# Fitting a minibinder to an archaeal Toprim protein

Let's begin with the starting design, a helical minibinder of 65 residues, and its target, a Toprim domain-containing protein from a Candidatus Woesearchaeota archaeon.

Target: MEIEQLINNYKDFLVIVEGQKDCQCLQHLGFTHILILNKPLFAVVEEVVAQQPQKVVLLTDLDTAGKKLYRYLYKHLTRHGIPVDDTLRHFLFKETPVRQIEGLCSYLGLHKL

Starting binder: NERQRKLLNILYPLAKEVYGEDSSFYKGTVAFYSDPDIQKSDDLFYFNARQVAKSIKKRRRRLAQ

Predicted starting complex, target first:
């Protein structure tokens, strides 16, 4: 499965990213429901649980710090019955050199400036 | 550790003052940092502390209006 098709399969689900630059990148890729980790992690969990999404995609950065954020969010969201889909995250780790989500657009050649 | 304790000694009173002792924000902050797994992870500890500090600052500005 090509990365463009995979992105298209997930662009309408709720996705969680670390910062504004990550969000801007995913917006260029067509993601429409992006939540930035711009408040305490317990408050992020509360907001996601209140939304009751069909599933959530966790796209914190793929470095050491981002993996710890992923594990925290995964644990607490699944404990509250929120399905977490990690297909896209695994694909990025296995099939690309991308480790910072904001770099995904440069990797795909979408950033012209 | 000592650095973590010093930071919480600053954040807890501010969170209590700005949000109130009975608020979900204050209670959630205390519960988050009571978790031993958080205390063992500087990355999670300080990431969340930055967000707590930002939320306090933003709420203070709103209350001053």
């Amino acid at each position: 499965m090509e990365i463009e098709q995979l992105i298209n399969n997930y662009k309408d689900f709720l996705v969680i990213v670390e910062g504004q630059k990550d969000c801007q990148c995913l917006q260029h890729l067509g993601f429409t429901h992006i939540l930035i980790l711009n408040k305490p992690l317990f408050a992020v969990v509360e907001e996601v649980v209140a939304q009751q999404p069909q599933k959530v995609v966790l796209l914190t950065d793929l470095d050491t710090a981002g993996k710890k954020l992923y594990r925290y969010l995964y644990k607490h969201l699944t404990r509250h019955g929120i399905p977490v889909d990690d297909t896209l995250r695994h694909f990025l780790f296995k099939e690309t050199p991308v480790r910072q989500i904001e770099g995904l657009c440069s990797y795909l050649g979408l950033h012209k400036l | 550790n000592e650095r973590q304790r010093k930071l919480l000694n600053i954040l807890y009173p501010l969170a209590k003052e700005v949000y109130g002792e009975d608020s979900s924000f204050y209670k959630g902050t205390v519960a988050f940092y009571s978790d031993p797994d958080i205390q063992k992870s500087d990355d999670l500890f300080y990431f969340n502390a930055r967000q707590v500090a930002k939320s306090i600052k933003k709420r203070r500005r709103r209350l001053a209006q």

The binder's fourth helix supplies much of the interface. Its F47, N48, Q51 and V52 cover the target's stretch from L37 to L41, with N48 hydrogen bonding to the backbone of L41. Binder D43 and L44 rest against the target helix bearing K68, with which D43 forms a salt bridge.

From the second helix, F25 meets target P40, and F32 meets target L41 and Y72. From the third, I38 also reaches Y72, while D37 pairs with target K75.

The structures here are computed, so take every effect on binding as a prediction, not a measurement. We make each variant from the best design so far, the incumbent, and every edit is to the binder.

## 1. S55L

For the S55L variant, predicted affinity relative to the starting design falls sharply. S55, on the fourth helix, only grazes target P40, and with leucine there the complex cannot be modeled reliably. A branched side chain may crowd this edge, though we have no contacts to confirm it.

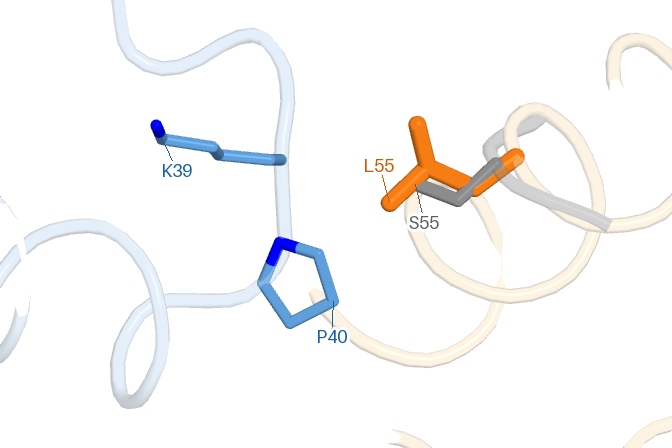
S55L beside target K39 and P40, with the old side chain gray, the new one orange and the target's residues blue. Each close-up shows one of several predicted models, with close polar atoms joined by dashes; the discussion ignores those that don't recur across predictions.

## 2. F32K and D43N

Here F32K with D43N greatly lowers predicted binding. The F32 ring had rested against target L41 and Y72, and D43 had paired with target K68. This variant puts a charge at a hydrophobic contact and removes one from a salt bridge. No dependable complex emerges, and either edit could be responsible.

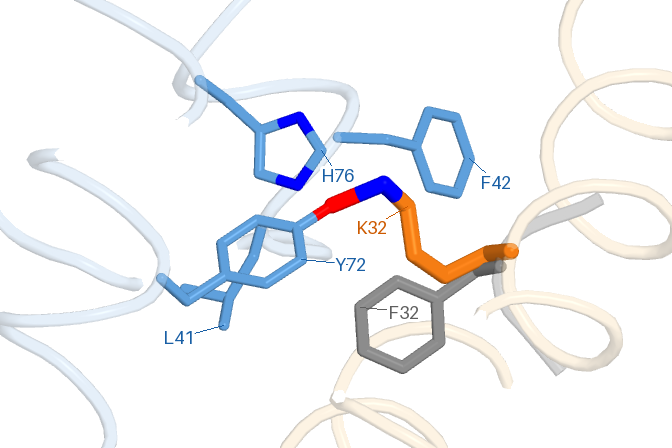
F32K with target L41, F42, Y72 and H76.

## 3. T29Y

The predicted outcome for T29Y, compared with the incumbent, is a large loss. T29, on the second helix, just brushes target F42. With tyrosine, the binder's placement becomes uncertain, perhaps because a broad, rigid ring cannot fit beside that phenylalanine.

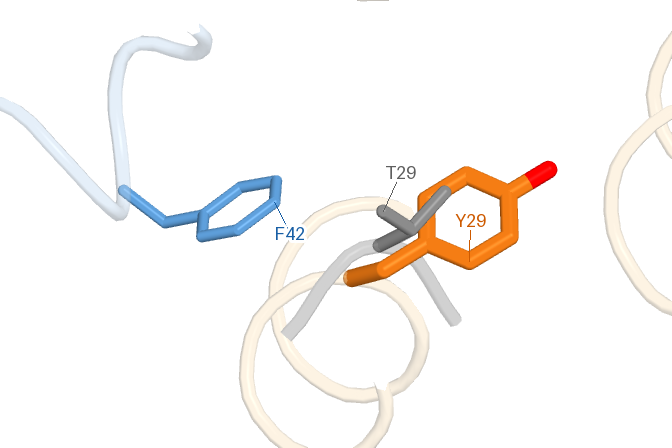
T29Y with target F42.

## 4. G28I and V52M

For G28I with V52M, predicted affinity drops steeply. Binder G28 lies at the fringe of target F42, and V52 sits against target P40. Both edits add bulk near the same ridge and may overcrowd it, but without a trustworthy structure we cannot check this or separate their effects.

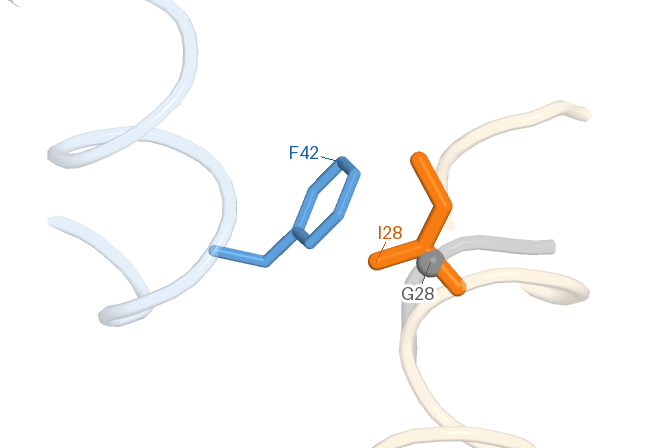
G28I with target F42.

## 5. F25L

Here F25L lowers predicted binding by a wide margin. F25 had covered target P40, and the leucine variant finds no convincing position on the target. Aromatic faces often stack well against proline rings, so hydrophobicity alone may not be enough here.

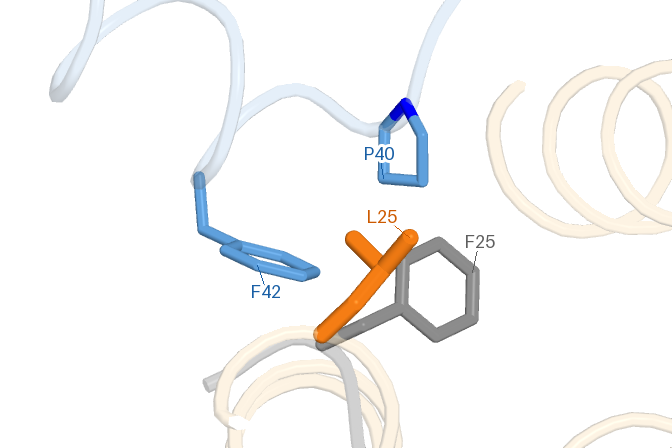
F25L with target P40 and F42.

## 6. F32H

The predicted outcome for F32H is a heavy loss against the incumbent. Histidine keeps a ring where F32 met target L41 and Y72, but a smaller, more polar one, and the modeled complex becomes unreliable. With this edit isolated, we can infer that the patch prefers a large nonpolar side chain.

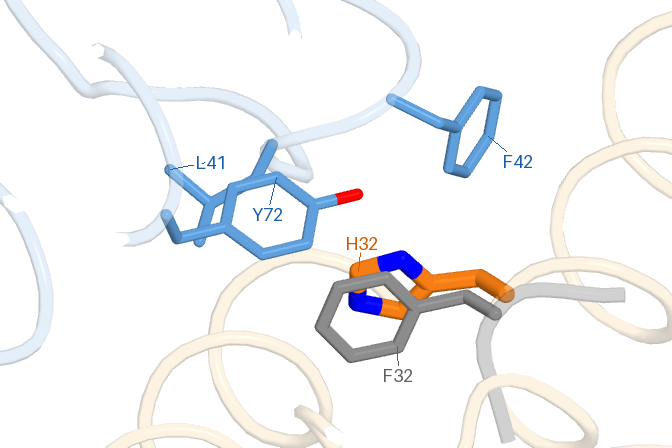
F32H with target L41, F42 and Y72.

## 7. S24L and F25L

For S24L with F25L, predicted affinity falls far below the incumbent's. Binder S24 had skimmed target F42, next to F25 on target P40, and the variant gives no credible arrangement. F25L does that alone, so we learn only that a neighboring leucine fails to compensate.

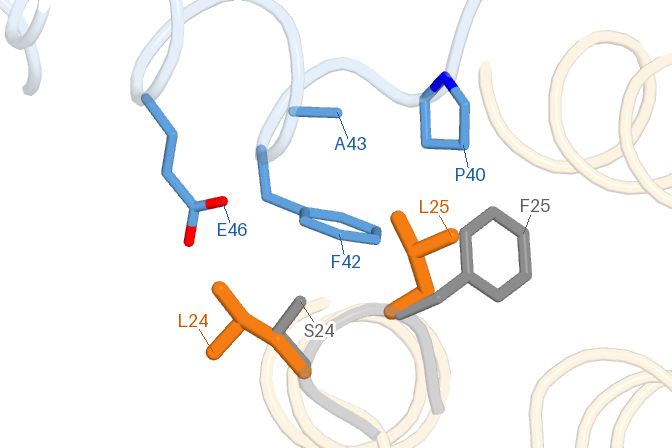
F25L and S24L with target P40, F42, A43 and E46.

## 8. T29M and D37E

Here T29M with D37E raises predicted binding. Where threonine brushed target F42, methionine now nestles against it. Binder N48 and V52 also reach F42, and Q51 gains a hydrogen bond to the backbone of target K39. Meanwhile, E37 loses the salt bridge that D37 made with target K75 and finds no lasting partner.

Flexible methionine may settle around F42 in a way tyrosine could not, although the paired edits prevent us from assigning credit. We carry both forward in the new incumbent.

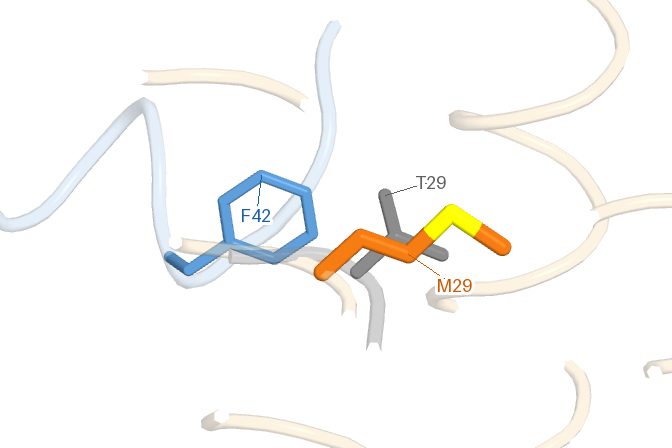
T29M with target F42.

## 9. F25Q and L44V

The predicted outcome for F25Q with L44V, against our new incumbent, is a large loss. F25 now covers both target P40 and F42, whereas glutamine only grazes F42. L44, on the fourth helix, spans target K68, L69 and Y72, and the shorter valine reaches just K68.

Binder D43 picks up target A65, but the contacts N48, Q51 and V52 had just gained disappear. Thinner hydrophobic coverage on both sides plausibly loosens the interface.

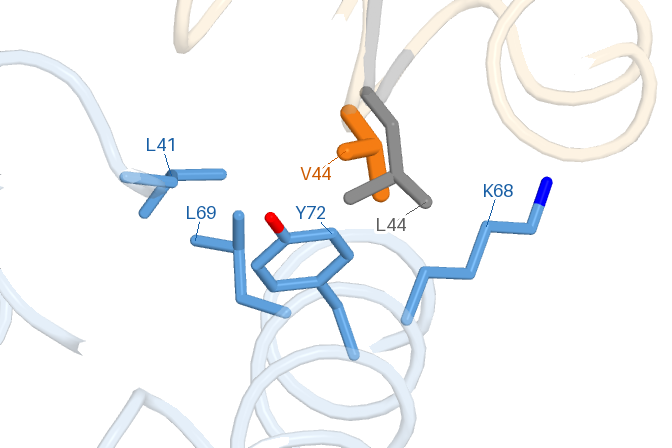
L44V with target L41, K68, L69 and Y72.

## 10. Q4K

For Q4K, predicted affinity rises sharply. Position 4 is on the binder's first helix, and neither glutamine nor lysine makes a persistent contact with the target. Binder D43 regains target A65, but it also did so in the previous, losing variant, so the contacts do not explain this gain. Q4K joins T29M and D37E in the incumbent.

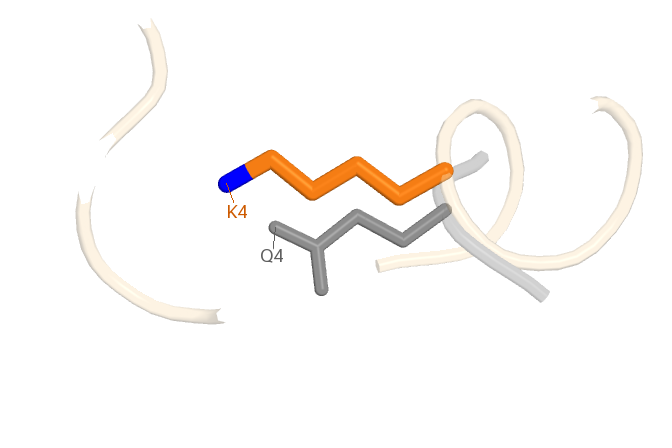
Q4K, with no target residue close enough to be drawn.

## 11. F32Q and N48W

Here F32Q with N48W greatly lowers predicted binding. Glutamine gives up the contacts F32 made with target F42 and Y72, lying instead against P40 and L41 and hydrogen bonding to the L41 backbone. Tryptophan loses N48's bond to that backbone and its contacts with P40 and F42, and lodges among target L41, L69 and L73.

The binder moves on the target. Its F25 and M29 leave F42, and its F47 trades L41 for E18. New contacts form, including binder F25 with target K39 and binder E37 with target Y72, but they apparently cannot replace the enclosure of F42.

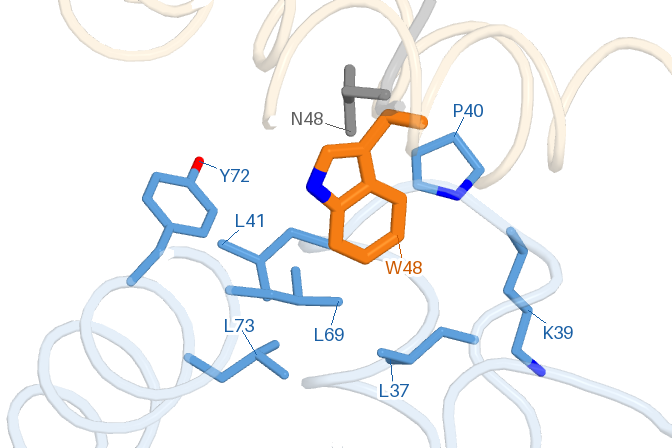
N48W with target L37, K39, P40, L41, L69, Y72 and L73.

## 12. F25L and D35I

The predicted outcome for F25L with D35I is a steep loss. Leucine leaves target P40 and only skims F42 and A43. Binder D35, in a loop, had no regular partner, and isoleucine merely brushes target H76. Given the earlier result for F25L alone, the missing ring is the likelier cause.

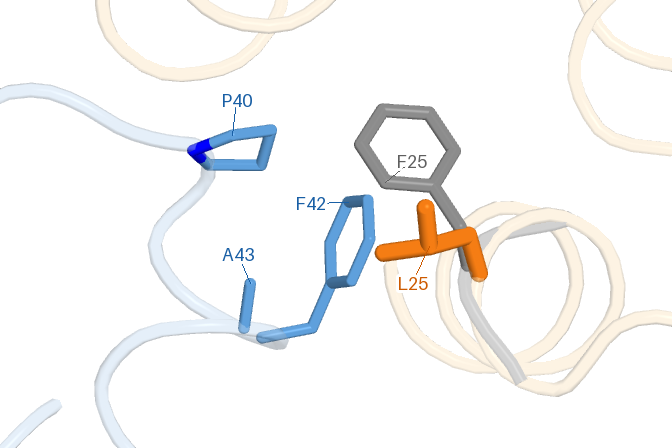
F25L with target P40, F42 and A43.

## 13. N48F and Q51R

For N48F with Q51R, predicted affinity falls a long way. Binder N48 and Q51 had lined the target from N38 to F42, hydrogen bonding to the backbone at L41 and K39, respectively. Phenylalanine's side chain cannot form such a bond, and arginine brings a positive charge near target K39. Either could matter, but the modeled complex is too uncertain to tell.

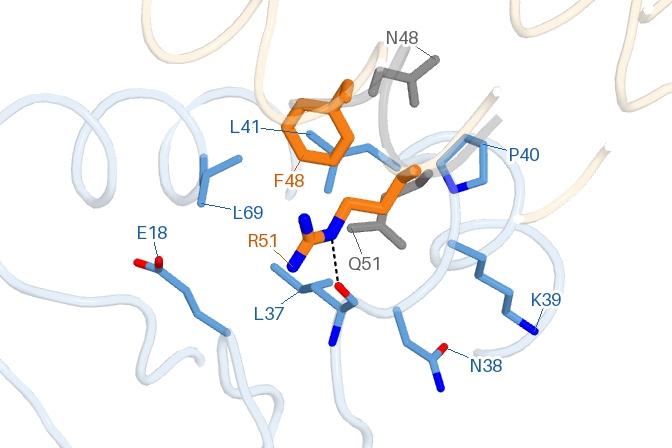
N48F and Q51R with target E18, L37, N38, K39, P40, L41 and L69.

## 14. F25Q and D35M

Here F25Q with D35M lowers predicted binding severely, leaving no reliable placement. Binder D35 had no consistent contact to lose, while F25 had covered target P40 and F42. Losing that ring fits the pattern we have seen, though the loop edit may contribute.

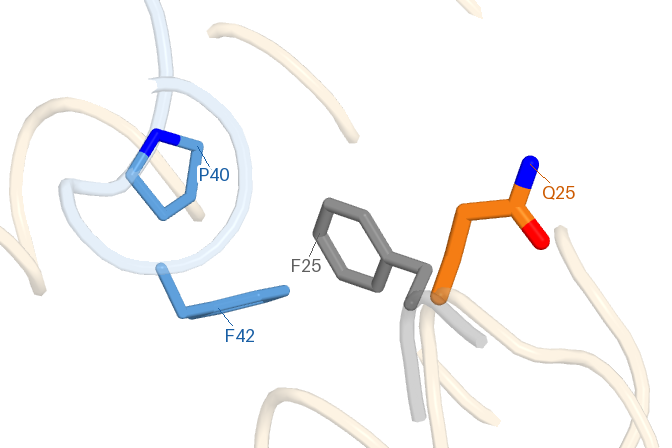
F25Q with target P40 and F42.

## 15. F25L and M29S

The predicted outcome for F25L with M29S is a large loss. Leucine makes only glancing contact with target P40 and F42. Serine still touches F42, but binder V52 no longer does, and Q51 loses its bond to the target's K39 backbone. Smaller side chains probably support this region less well, but with F25L present we cannot judge M29S itself.

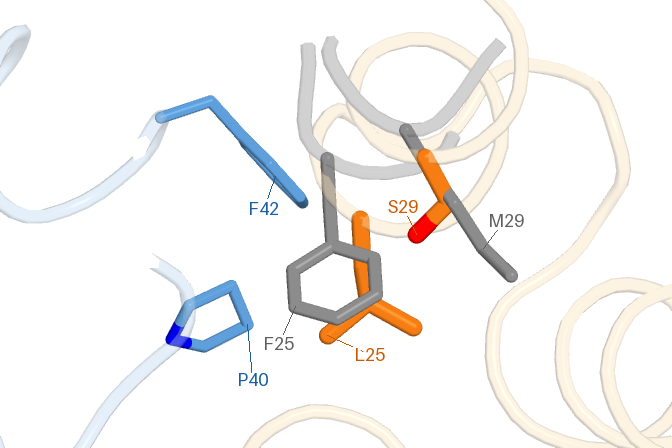
F25L and M29S with target P40 and F42.

## 16. F32P and N48Q

For F32P with N48Q, predicted affinity drops steeply. Proline keeps target F42 but loses L41 and Y72, and it may distort the binder's second helix. Glutamine preserves N48's hydrogen bond to the target's L41 backbone, though it sheds the nonpolar contact with that residue.

Binder E37 gains target Y72, while V52 loses F42. Keeping the backbone bond is evidently not enough for this pair.

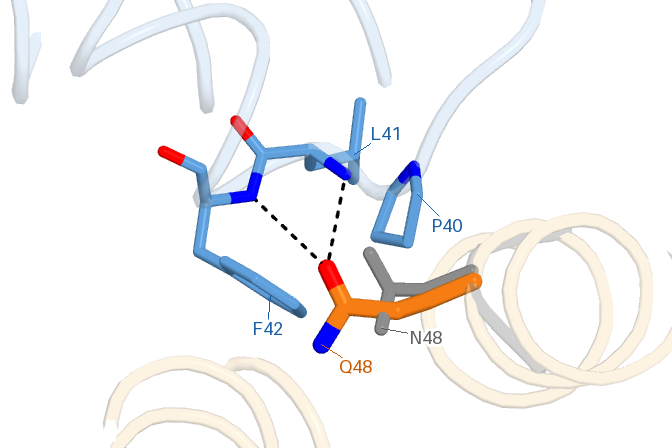
N48Q with target P40, L41 and F42.

## 17. D43E

Here D43E keeps predicted binding about steady. Like aspartate, glutamate lies against target A65 and K68 and forms the salt bridge with K68. The flexible lysine can presumably accommodate either length of acid. The incumbent keeps D43.

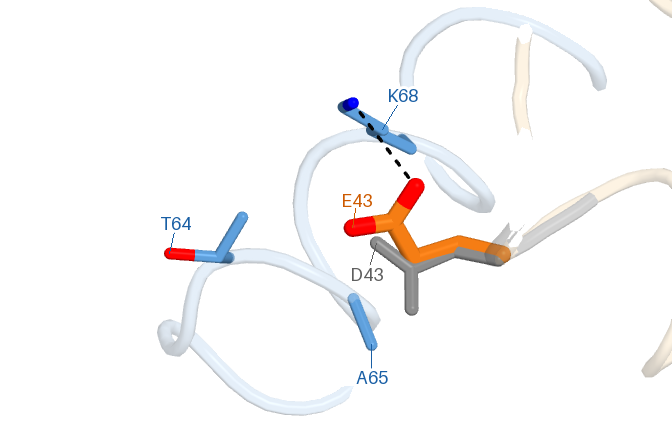
D43E with target T64, A65 and K68.

## What this target wants from a binder

The best design carries Q4K, T29M and D37E. It has a confidently modeled interface and is predicted to bind far better than the starting design.

Final binder: NERKRKLLNILYPLAKEVYGEDSSFYKGMVAFYSDPEIQKSDDLFYFNARQVAKSIKKRRRRLAQ

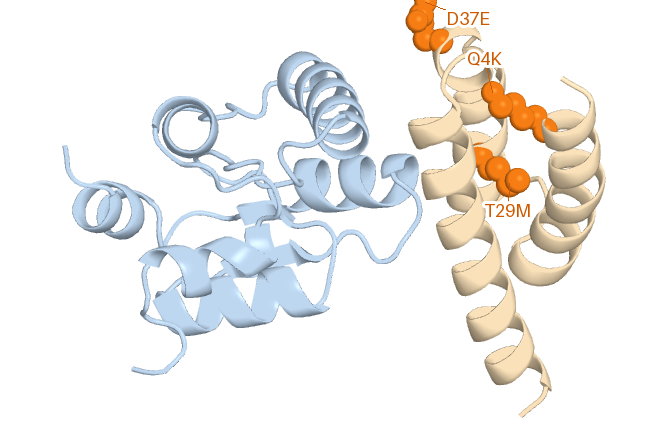
The whole final complex, with the target pale blue, the binder pale orange and the side chains that differ from the start as orange spheres.

The predictions favor a close hydrophobic fit around target P40, L41 and F42. That means phenylalanine at binder positions 25 and 32, since every variant replacing either fares much worse. M29 and V52 complete the cover of F42, though methionine's benefit is seen only together with D37E. Binder I38, L44 and F47 extend the nonpolar surface across target Y72, L69 and L37.

They also favor keeping the amides N48 and Q51, which bond to the target's backbone, although neither is tested alone. At binder position 43, either acid pairs with target K68. S24 hydrogen bonds to target E46 in the final model, whereas the original salt bridge to K75 appears dispensable. Lysine is favored at binder position 4, for reasons the interface does not reveal.

The predictions argue against smaller or more polar replacements for F25 and F32, against tyrosine at binder position 29 and against leucine at 55. Paired edits also suggest caution about shortening L44, putting rings at 48, or enlarging 28 and 52 together.